An arginine on a strand of the DUF2939 domain-containing protein from Pseudomonas marks the site considered here, where it lies among tryptophan, histidine and small polar side chains. Further arginines on a helix, a loop and another strand make much of this surface basic. The binder was a 69-residue helical minibinder. All structures were computed, and every change in binding described below was a prediction rather than a measurement.

Target sequence: MRRGTLAALGLCVLLAGGAATYAWLKAPYDNAAAWAVAEEFLQLLRDDRMEQAYDLTLKEDGLTGRNLSDFGDLVGRQLCSREPLARVWLHPPQSNGNRLRRWLHDRELDMPSLVARFEGACLISIELRRDGAGRWRVHYFQSTAG

Starting binder sequence: SELEKILKEKEKNVVKHYKKKAKYADFYDELIDILVDEFKFFLPKPLRGVPDKDIKKYAKKLYKELEGN

In silico complex, binder last:
């Protein structure tokens, strides 16, 4: 194979690699662990499993109540539907590039606070933060009314 | 322009919630995304399908006001 042909192939590989890298950096990152906690929380509320739902809340600096009674009051105000709700979005959205940048600057890969939004008969937003063990926990939730 | 009027109406609530969350962001684009997300939460249901880019334009203007006084 002539050297000119090898140089052209090498350039094409570099351009294709650069394009693939750019696409990966822009690609969205799906935080399955955060989604799983938010979905479990809603399912427990729909099933009237208040103690189990409360166990998924953030106790340190959480806004879901200091006890089960206060949590129950919050649920009564904010749970706008017992019908299943579909995922809408997780915010702030993250790309692979944003996660890489955070890692390079000695930041946690995930944003410290994420909001999972669900919609069906109404819109519910579940704010998630990590506890001391690094697990996603419900910091607060609210419906479109409030 | 109609969107802009509605975003202006919601701005006070958006800023209130943004200030609670801004401490968790480390980069400009993260701060803008928080503002966009807060606007989307307060939008009426028919407007929640509006492209993020239209809200983001307004959010960038608002961010400049918040930082530049």
């Amino acid at each position: 194979m002539r050297r000119g042909t090898l140089a052209a192939l090498g350039l094409c590989v570099l351009l294709a690699g650069g394009a693939a890298t750019y696409a990966w950096l822009k690609a969205p990152y799906d935080n399955a662990a955060a989604w799983a906690v938010a979905e479990e929380f809603l399912q427990l509320l729909r099933d009237d499993r208040m103690e189990q739902a409360y166990d998924l809340t953030l106790k340190e600096d959480g806004l879901t109540g200091r006890n089960l009674s206060d949590f129950g009051d919050l649920v009564g105000r904010q749970l706008c539907s017992r019908e299943p709700l579909a995922r809408v979005w997780l915010h702030p959205p993250q790309s692979n590039g944003n996660r890489l940048r955070r890692w390079l600057h000695d930041r946690e890969l995930d944003m410290p606070s994420l909001v999972a939004r669900f919609e069906g008969a109404c819109l519910i937003s579940i704010e998630l933060r990590r506890d001391g063990a690094g697990r996603w926990r419900v910091h607060y939730f609210q419906s479109t009314a409030g | 322009s109609e969107l802009e009027k509605i975003l202006k109406e919601k701005e006070k609530n958006v800023v209130k919630h943004y200030k609670k969350k801004a401490k968790y962001a480390d980069f400009y684009d993260e701060l803008i995304d928080i503002l966009v997300d807060e606007f989307k939460f307060f939008l009426p249901k028919p407007l929640r399908g509006v492209p993020d880019k239209d809200i983001k334009k307004y959010a960038k203007k608002l961010y400049k006001e918040l930082e530049g006084n």

The binder's second helix lay against that arginine, Arg117, while the loop between its first two helices met the target's Arg101, Arg102, His105 and Arg107. Each variant was compared with the parent sequence from which it was made, meaning the best design at that point, and its mutations were kept only if it ranked higher.

The first variant changed binder glutamate 30 to valine. From the second helix, the glutamate had formed a salt bridge with the target's Arg102, hydrogen-bonded to Asn98 and rested against Met111. Predicted affinity decreased, and the binder could not be placed reliably. Valine offers neither a charge nor a polar side chain, which probably left Arg102 and Asn98 without a partner.

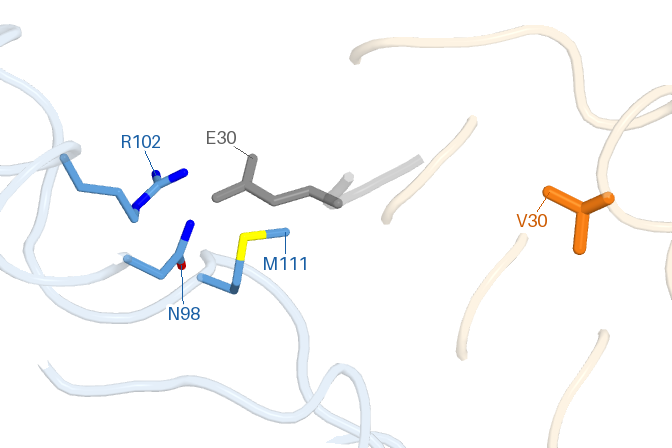
Glutamate 30 (gray) to valine (orange), with the variant laid onto the parent's pose and target residues Asn98, Arg102 and Met111 in blue. Each close-up shows one of several predicted models, with close polar atoms joined by dashes; the text follows the consensus of the predictions, so the two can differ.

In the first helix, lysine 20, which had no stable contact with the target, was mutated to arginine. This was predicted to boost binding, and the variant became the parent sequence. Arg20 formed a salt bridge with the target's Glu127, while binder Lys21 settled against Val115 and Glu127. The longer reach and broad guanidinium group of arginine may have allowed a pairing that lysine could not sustain.

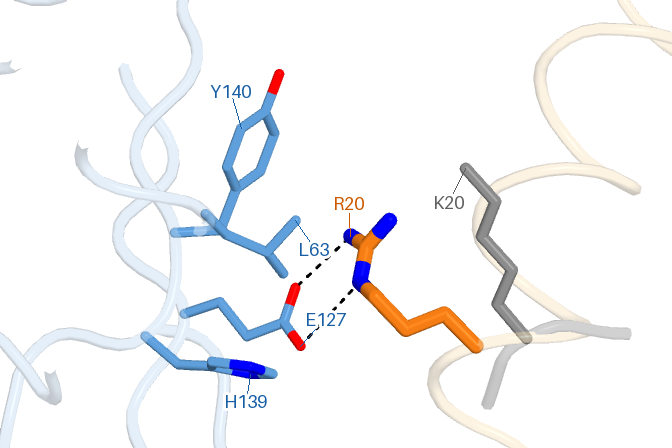
Lysine 20 to arginine, with target residues Leu63, Glu127, His139 and Tyr140.

Phenylalanine 27 to aspartate altered the binder's loop, where the ring had lain against the target's Arg101, Arg102, His105 and Arg107. Predicted affinity fell sharply, and no dependable model of the complex emerged. Although an acid might seem suited to so basic a patch, arginine and histidine also present flat faces for stacking, which aspartate presumably could not cover.

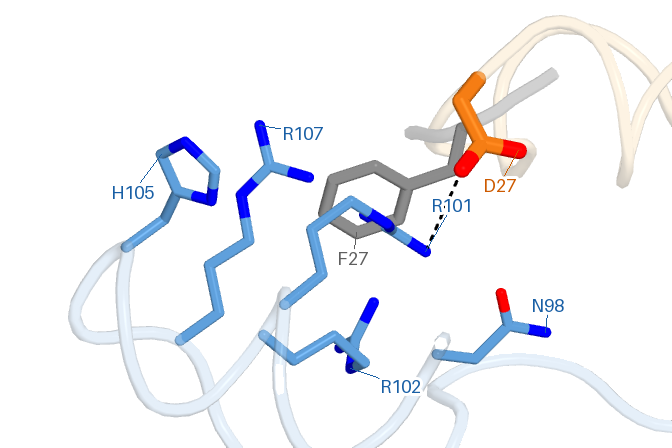
Phenylalanine 27 to aspartate, with target residues Arg101, Arg102, His105 and Arg107.

Another variant combined phenylalanine 27 to glutamine, removing the same ring, with arginine 48 to glutamate. Arg48, in a later loop, had paired with the target's Glu119 and touched Leu123. Together the mutations were predicted to diminish binding greatly, and the binder's position became uncertain. Lost stacking and repulsion from Glu119 were both plausible causes, but their shares could not be separated.

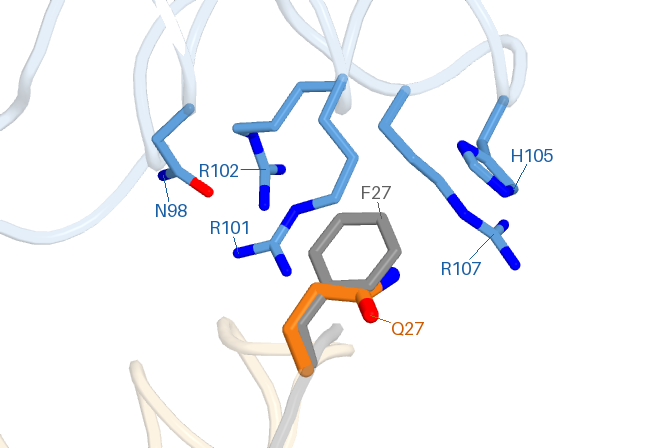
Phenylalanine 27 to glutamine, overlaid on the parent's pose, with target residues Arg101, Arg102, His105 and Arg107.

Glutamate 30 to valine was then tried in the parent sequence carrying Arg20, where the glutamate still engaged the target's Asn98, Arg102 and Met111. The decrease in predicted affinity was large, again without a trustworthy pose. The added salt bridge in the first helix apparently could not compensate for this acid.

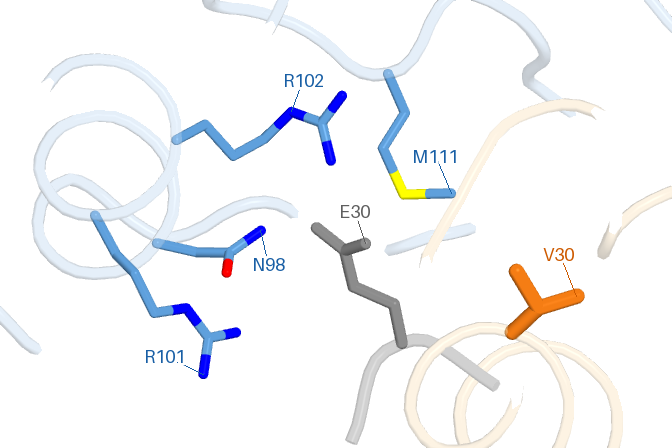
Glutamate 30 to valine, overlaid on the parent's pose, with target residues Asn98, Arg101, Arg102 and Met111.

Further along the second helix, phenylalanine 41 was mutated to leucine. Its ring had spread across the target's Arg117, Leu123, Ser125, Gln142, Ser143 and Thr144. Binding was predicted to diminish. Leucine reached only Arg117 and Thr144, and binder Asp37 lost its hydrogen bond to Trp89 and its salt bridge with Arg117. Hydrophobicity alone seemed insufficient without the breadth of the ring.

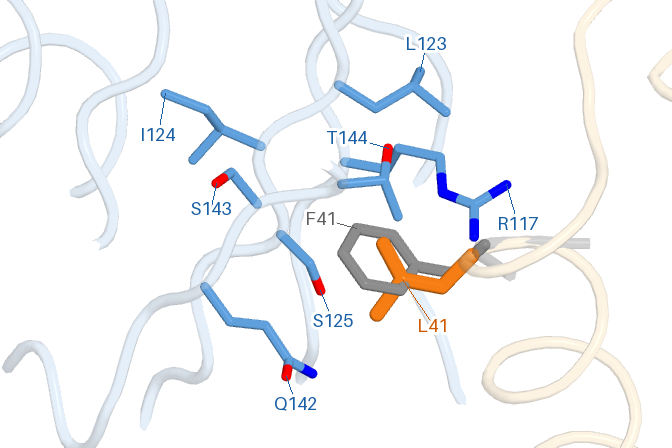
Phenylalanine 41 to leucine, with target residues Arg117, Leu123, Ser125, Gln142 and Thr144.

Arginine 20 to glutamine put a neutral amide in place of the binder's salt bridge partner for target Glu127. Predicted affinity decreased. Gln20 merely grazed the target's Leu63, while binder Lys21 parted from Val115 and Phe41 from Ser143. Glutamine probably lacked both the charge and the length to hold Glu127.

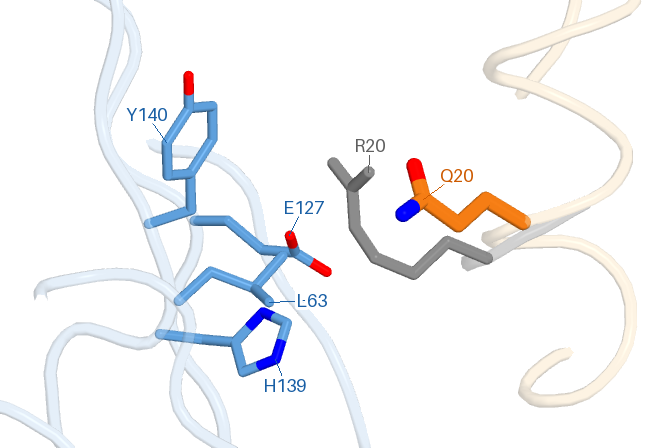
Arginine 20 to glutamine, with target residues Leu63, Glu127, His139 and Tyr140.

Near the beginning of the second helix, aspartate 29, which had formed a salt bridge with the target's Arg101, was changed to leucine. A steep drop in predicted affinity followed, and the complex could not be modelled with confidence. Like Glu30 beside it, this acid appeared to help secure the binder against the target's basic helix.

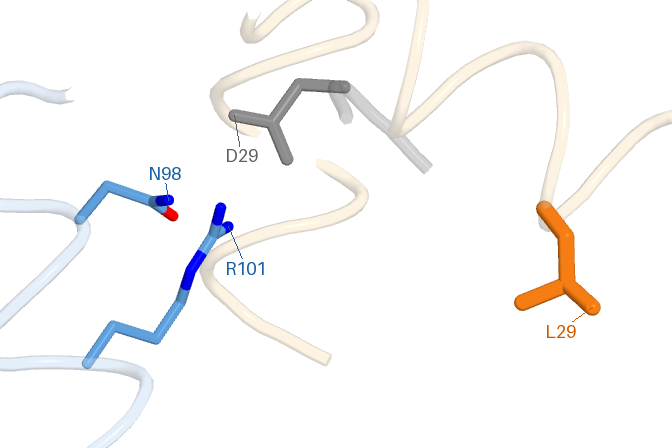
Aspartate 29 to leucine, overlaid on the parent's pose, with target residues Asn98 and Arg101.

Lysine 21 to arginine concerned a first-helix residue that lay against the target's Val115 and Glu127, near the like charge of Arg117. Predicted affinity increased, and the mutation joined Arg20 in the parent sequence. Arg21 kept the Val115 contact and exchanged the one with Glu127 for a hydrogen bond to the target's His91. That bond likely accounted for the gain, since Arg117 remained close.

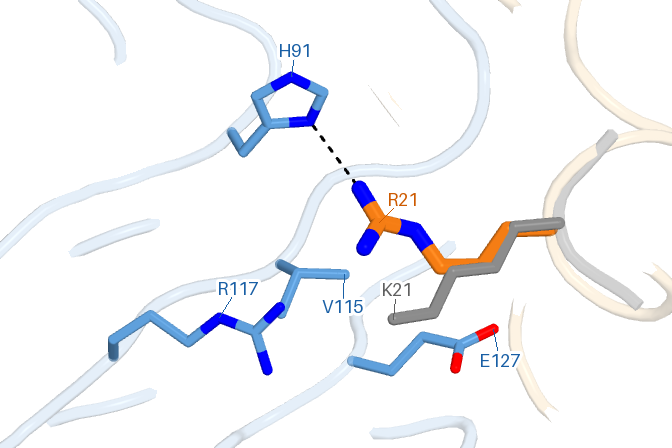
Lysine 21 to arginine, with target residues His91, Val115, Arg117 and Glu127.

Arginine 20, which now leaned on the target's Tyr140 as well as pairing with Glu127, was next mutated to glycine. This was predicted to diminish binding severely. Gly20 made no lasting contact, and the target's His91 lost its hydrogen bonds with binder Arg21 and Asp33, the latter a backbone bond. Besides removing the salt bridge, glycine may have loosened the first helix.

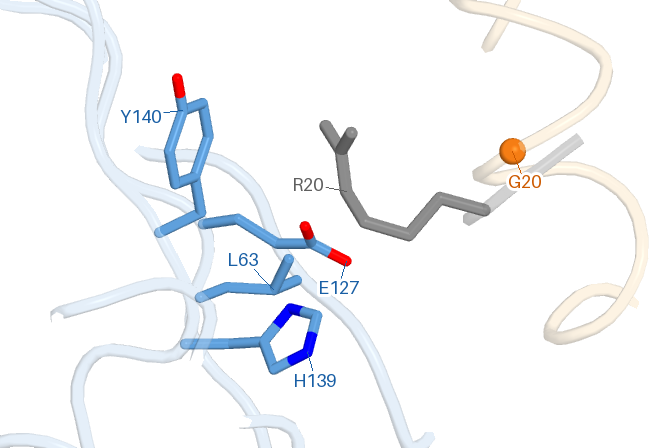
Arginine 20 to glycine, with target residues Leu63, Glu127, His139 and Tyr140.

At the end of that helix, tyrosine 24 was changed to leucine. The tyrosine had contacted the target's Pro112, Ser113 and Arg129, hydrogen-bonding to the last. Predicted affinity was essentially unchanged, so tyrosine was retained. Leucine still touched Pro112 and Arg129; elsewhere, binder Lys45 met Glu119 and Arg20 drew near the like charge of Arg129. The ring and its hydroxyl therefore seemed dispensable.

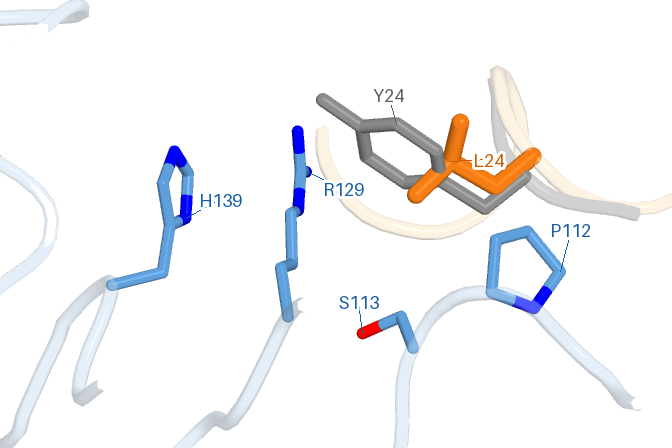
Tyrosine 24 to leucine, with target residues Pro112, Ser113 and Arg129.

Phenylalanine 41 to aspartate placed a small acid where the ring had covered the target's Arg117 and the surface around Ser125 and Gln142. Predicted affinity decreased, even though Asp41 formed a salt bridge with Arg117 and hydrogen bonds to Ser125 and Gln142. Most of the packing disappeared, as did the bonds from binder Arg21 and Asp33 to His91. As with leucine, the result suggested that broad coverage mattered most here.

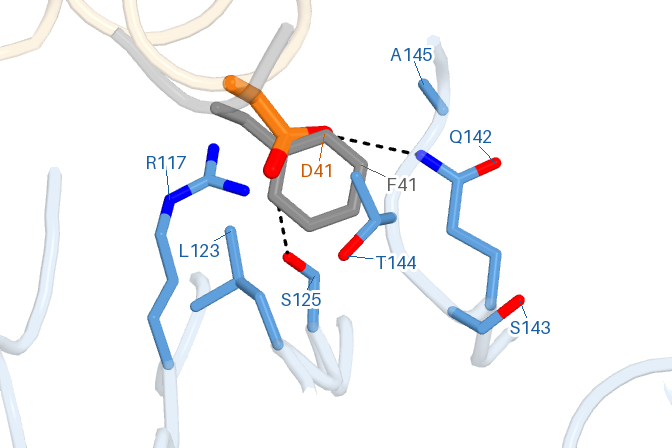
Phenylalanine 41 to aspartate, with target residues Arg117, Leu123, Ser125, Gln142 and Thr144.

Two first-helix mutations then came together, histidine 17 to asparagine and tyrosine 24 to aspartate. His17 had touched and hydrogen-bonded to the target's Gln142, while Tyr24 lay against Pro112, Ser113 and Arg129. The pair was predicted to boost binding, and both were carried forward. Asn17 preserved the bond to Gln142, and Asp24 stayed against Pro112 while gaining a hydrogen bond to Ser113 and a salt bridge with Arg129. Binder Lys45 also met Glu119, and Arg48 replaced Lys40 against Trp89. The new charge pair was a plausible contributor, but neither mutation was tested alone.

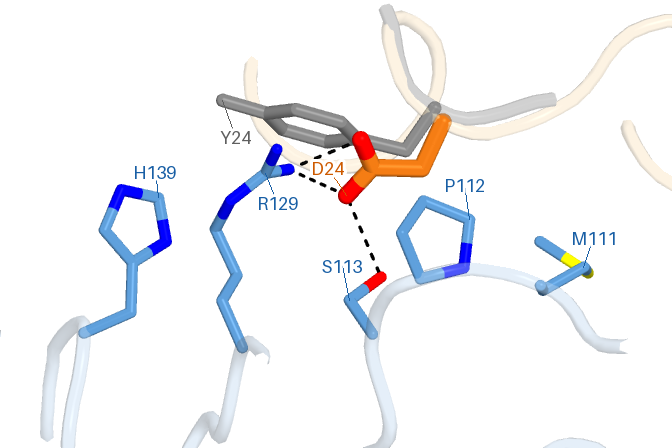
Tyrosine 24 to aspartate, with target residues Pro112, Ser113 and Arg129.

Aspartate 24 to tryptophan exchanged that acid, with its contacts to the target's Pro112, Ser113 and Arg129, for an indole ring. Predicted affinity decreased greatly, leaving no reliable placement of the binder. Since tyrosine and leucine had both been accommodated, the bulk or shape of tryptophan was a likelier cause than lost charge alone.

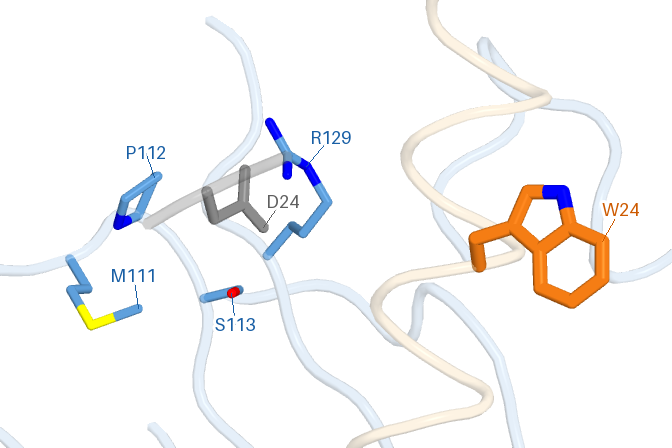
Aspartate 24 to tryptophan, overlaid on the parent's pose, with target residues Met111, Pro112, Ser113 and Arg129.

In the adjoining loop, aspartate 26, which had formed salt bridges with the target's Arg102 and Arg107, was mutated to leucine. Binding was predicted to stay about the same, and the parent sequence stood. Leu26 lay against both arginines, and binder Asp24 gained a backbone hydrogen bond to Arg102, although Phe27, Glu30 and Asp33 each lost some contact. Packing along the arginine side chains may have offset the missing charge.

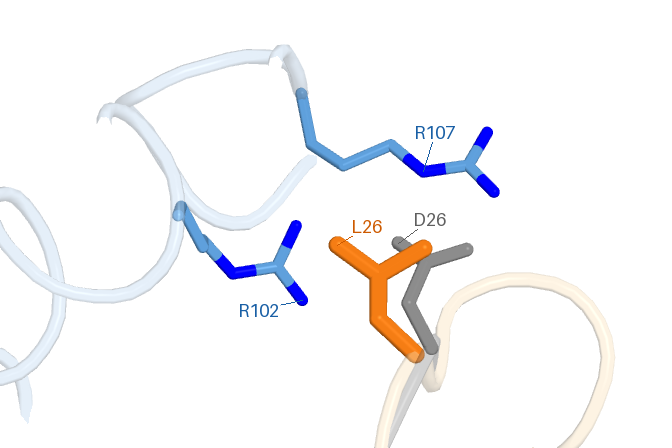
Aspartate 26 to leucine, with target residues Arg102 and Arg107.

Aspartate 24 to isoleucine was combined with alanine 25 to glycine. Asp24 had engaged the target's Pro112, Ser113 and Arg129, whereas Ala25, in the loop, only brushed Met111. Predicted affinity held roughly level, and neither mutation was kept. Ile24 had no persistent contact, but binder Gly25 and Arg20 made backbone hydrogen bonds with Arg107 and Arg129 respectively, and Lys23 reached Pro112. A local rearrangement, perhaps eased by glycine, seemed to make up for the acid.

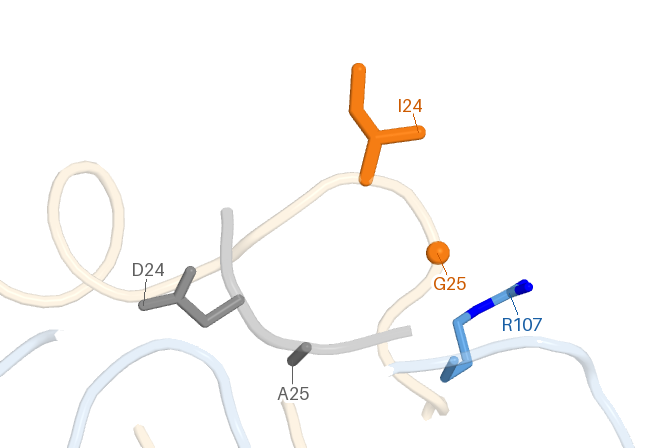
Aspartate 24 to isoleucine and alanine 25 to glycine, with the parent laid onto the variant's pose beside target residue Arg107.

A further variant joined phenylalanine 27 to isoleucine with aspartate 37 to glutamate. Phe27 had rested on the target's Arg101, Arg102 and His105, and Asp37, in the second helix, had bonded to Trp89 and Arg117 while touching His91. The combination was predicted to diminish binding. Glu37 reproduced the aspartate's contacts, whereas Ile27 lost Arg101, and the salt bridges from binder Asp26 to Arg102 and Asp29 to Arg101 broke. This pattern pointed toward position 27, although the mutations were not separated.

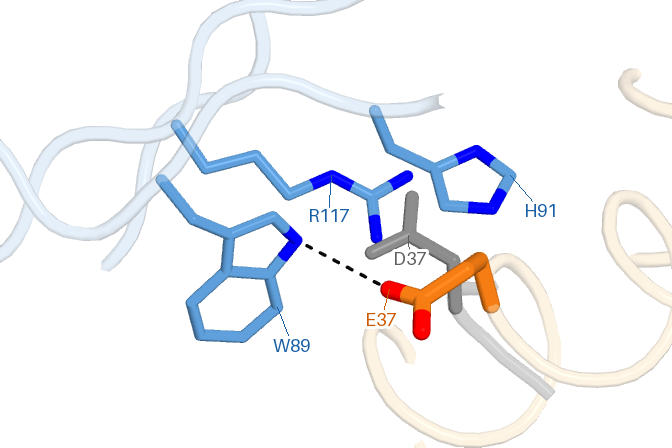
Aspartate 37 to glutamate, with target residues Trp89, His91 and Arg117.

Arginine 21 to valine was paired with aspartate 33 to asparagine, in the second helix. Both original residues had hydrogen-bonded to the target's His91, Asp33 by a backbone bond, and Arg21 also touched Val115. Predicted affinity decreased. Val21 lay against the target's Val115 and Glu127, and Asn33 against Pro93, but neither bonded to His91; binder Lys45 and Arg48 also lost packing. Releasing His91 may have outweighed any relief from repulsion near Arg117, though neither mutation could be blamed alone.

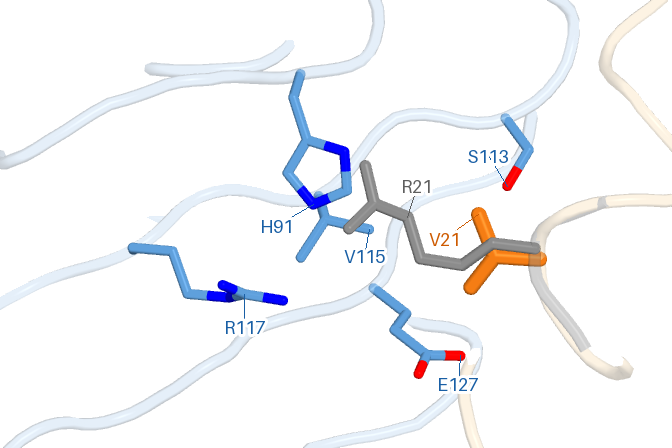
Arginine 21 to valine, with target residues His91, Val115, Arg117 and Glu127.

The best design overall thus carried histidine 17 to asparagine, lysine 20 to arginine, lysine 21 to arginine and tyrosine 24 to aspartate, all in the first helix. It ranked far above the starting design in predicted binding, and its interface was modelled with confidence.

Final binder sequence: SELEKILKEKEKNVVKNYKRRAKDADFYDELIDILVDEFKFFLPKPLRGVPDKDIKKYAKKLYKELEGN

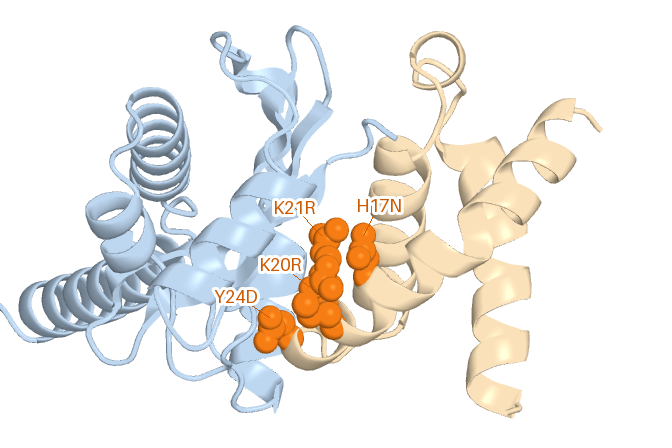
The whole final complex, with the target in pale blue, the binder in pale orange and the side chains that differ from the start as orange spheres.

Taken together, the predictions favored a binder that met this target's arginines with both acids and aromatic rings. Binder Asp29 and Glu30 paired with the target's Arg101 and Arg102, while phenylalanines at positions 27 and 41 covered the basic helix and the surface around Arg117, outranking every replacement tried. An acid at position 37 linked the target's Trp89 and Arg117, although its necessity was not tested. In the first helix, the predictions preferred arginine at position 20 to reach the target's Glu127, arginine at 21 to reach His91, and Asn17 together with Asp24 to meet Gln142 and Arg129. Positions 24 and 26 were more permissive, accepting aliphatic side chains in the settings tried. The predictions argued against aliphatic residues at 29 or 30, non-aromatic residues at 27 or 41 even when they offered a complementary charge, shorter neutral residues at 20, and tryptophan at 24.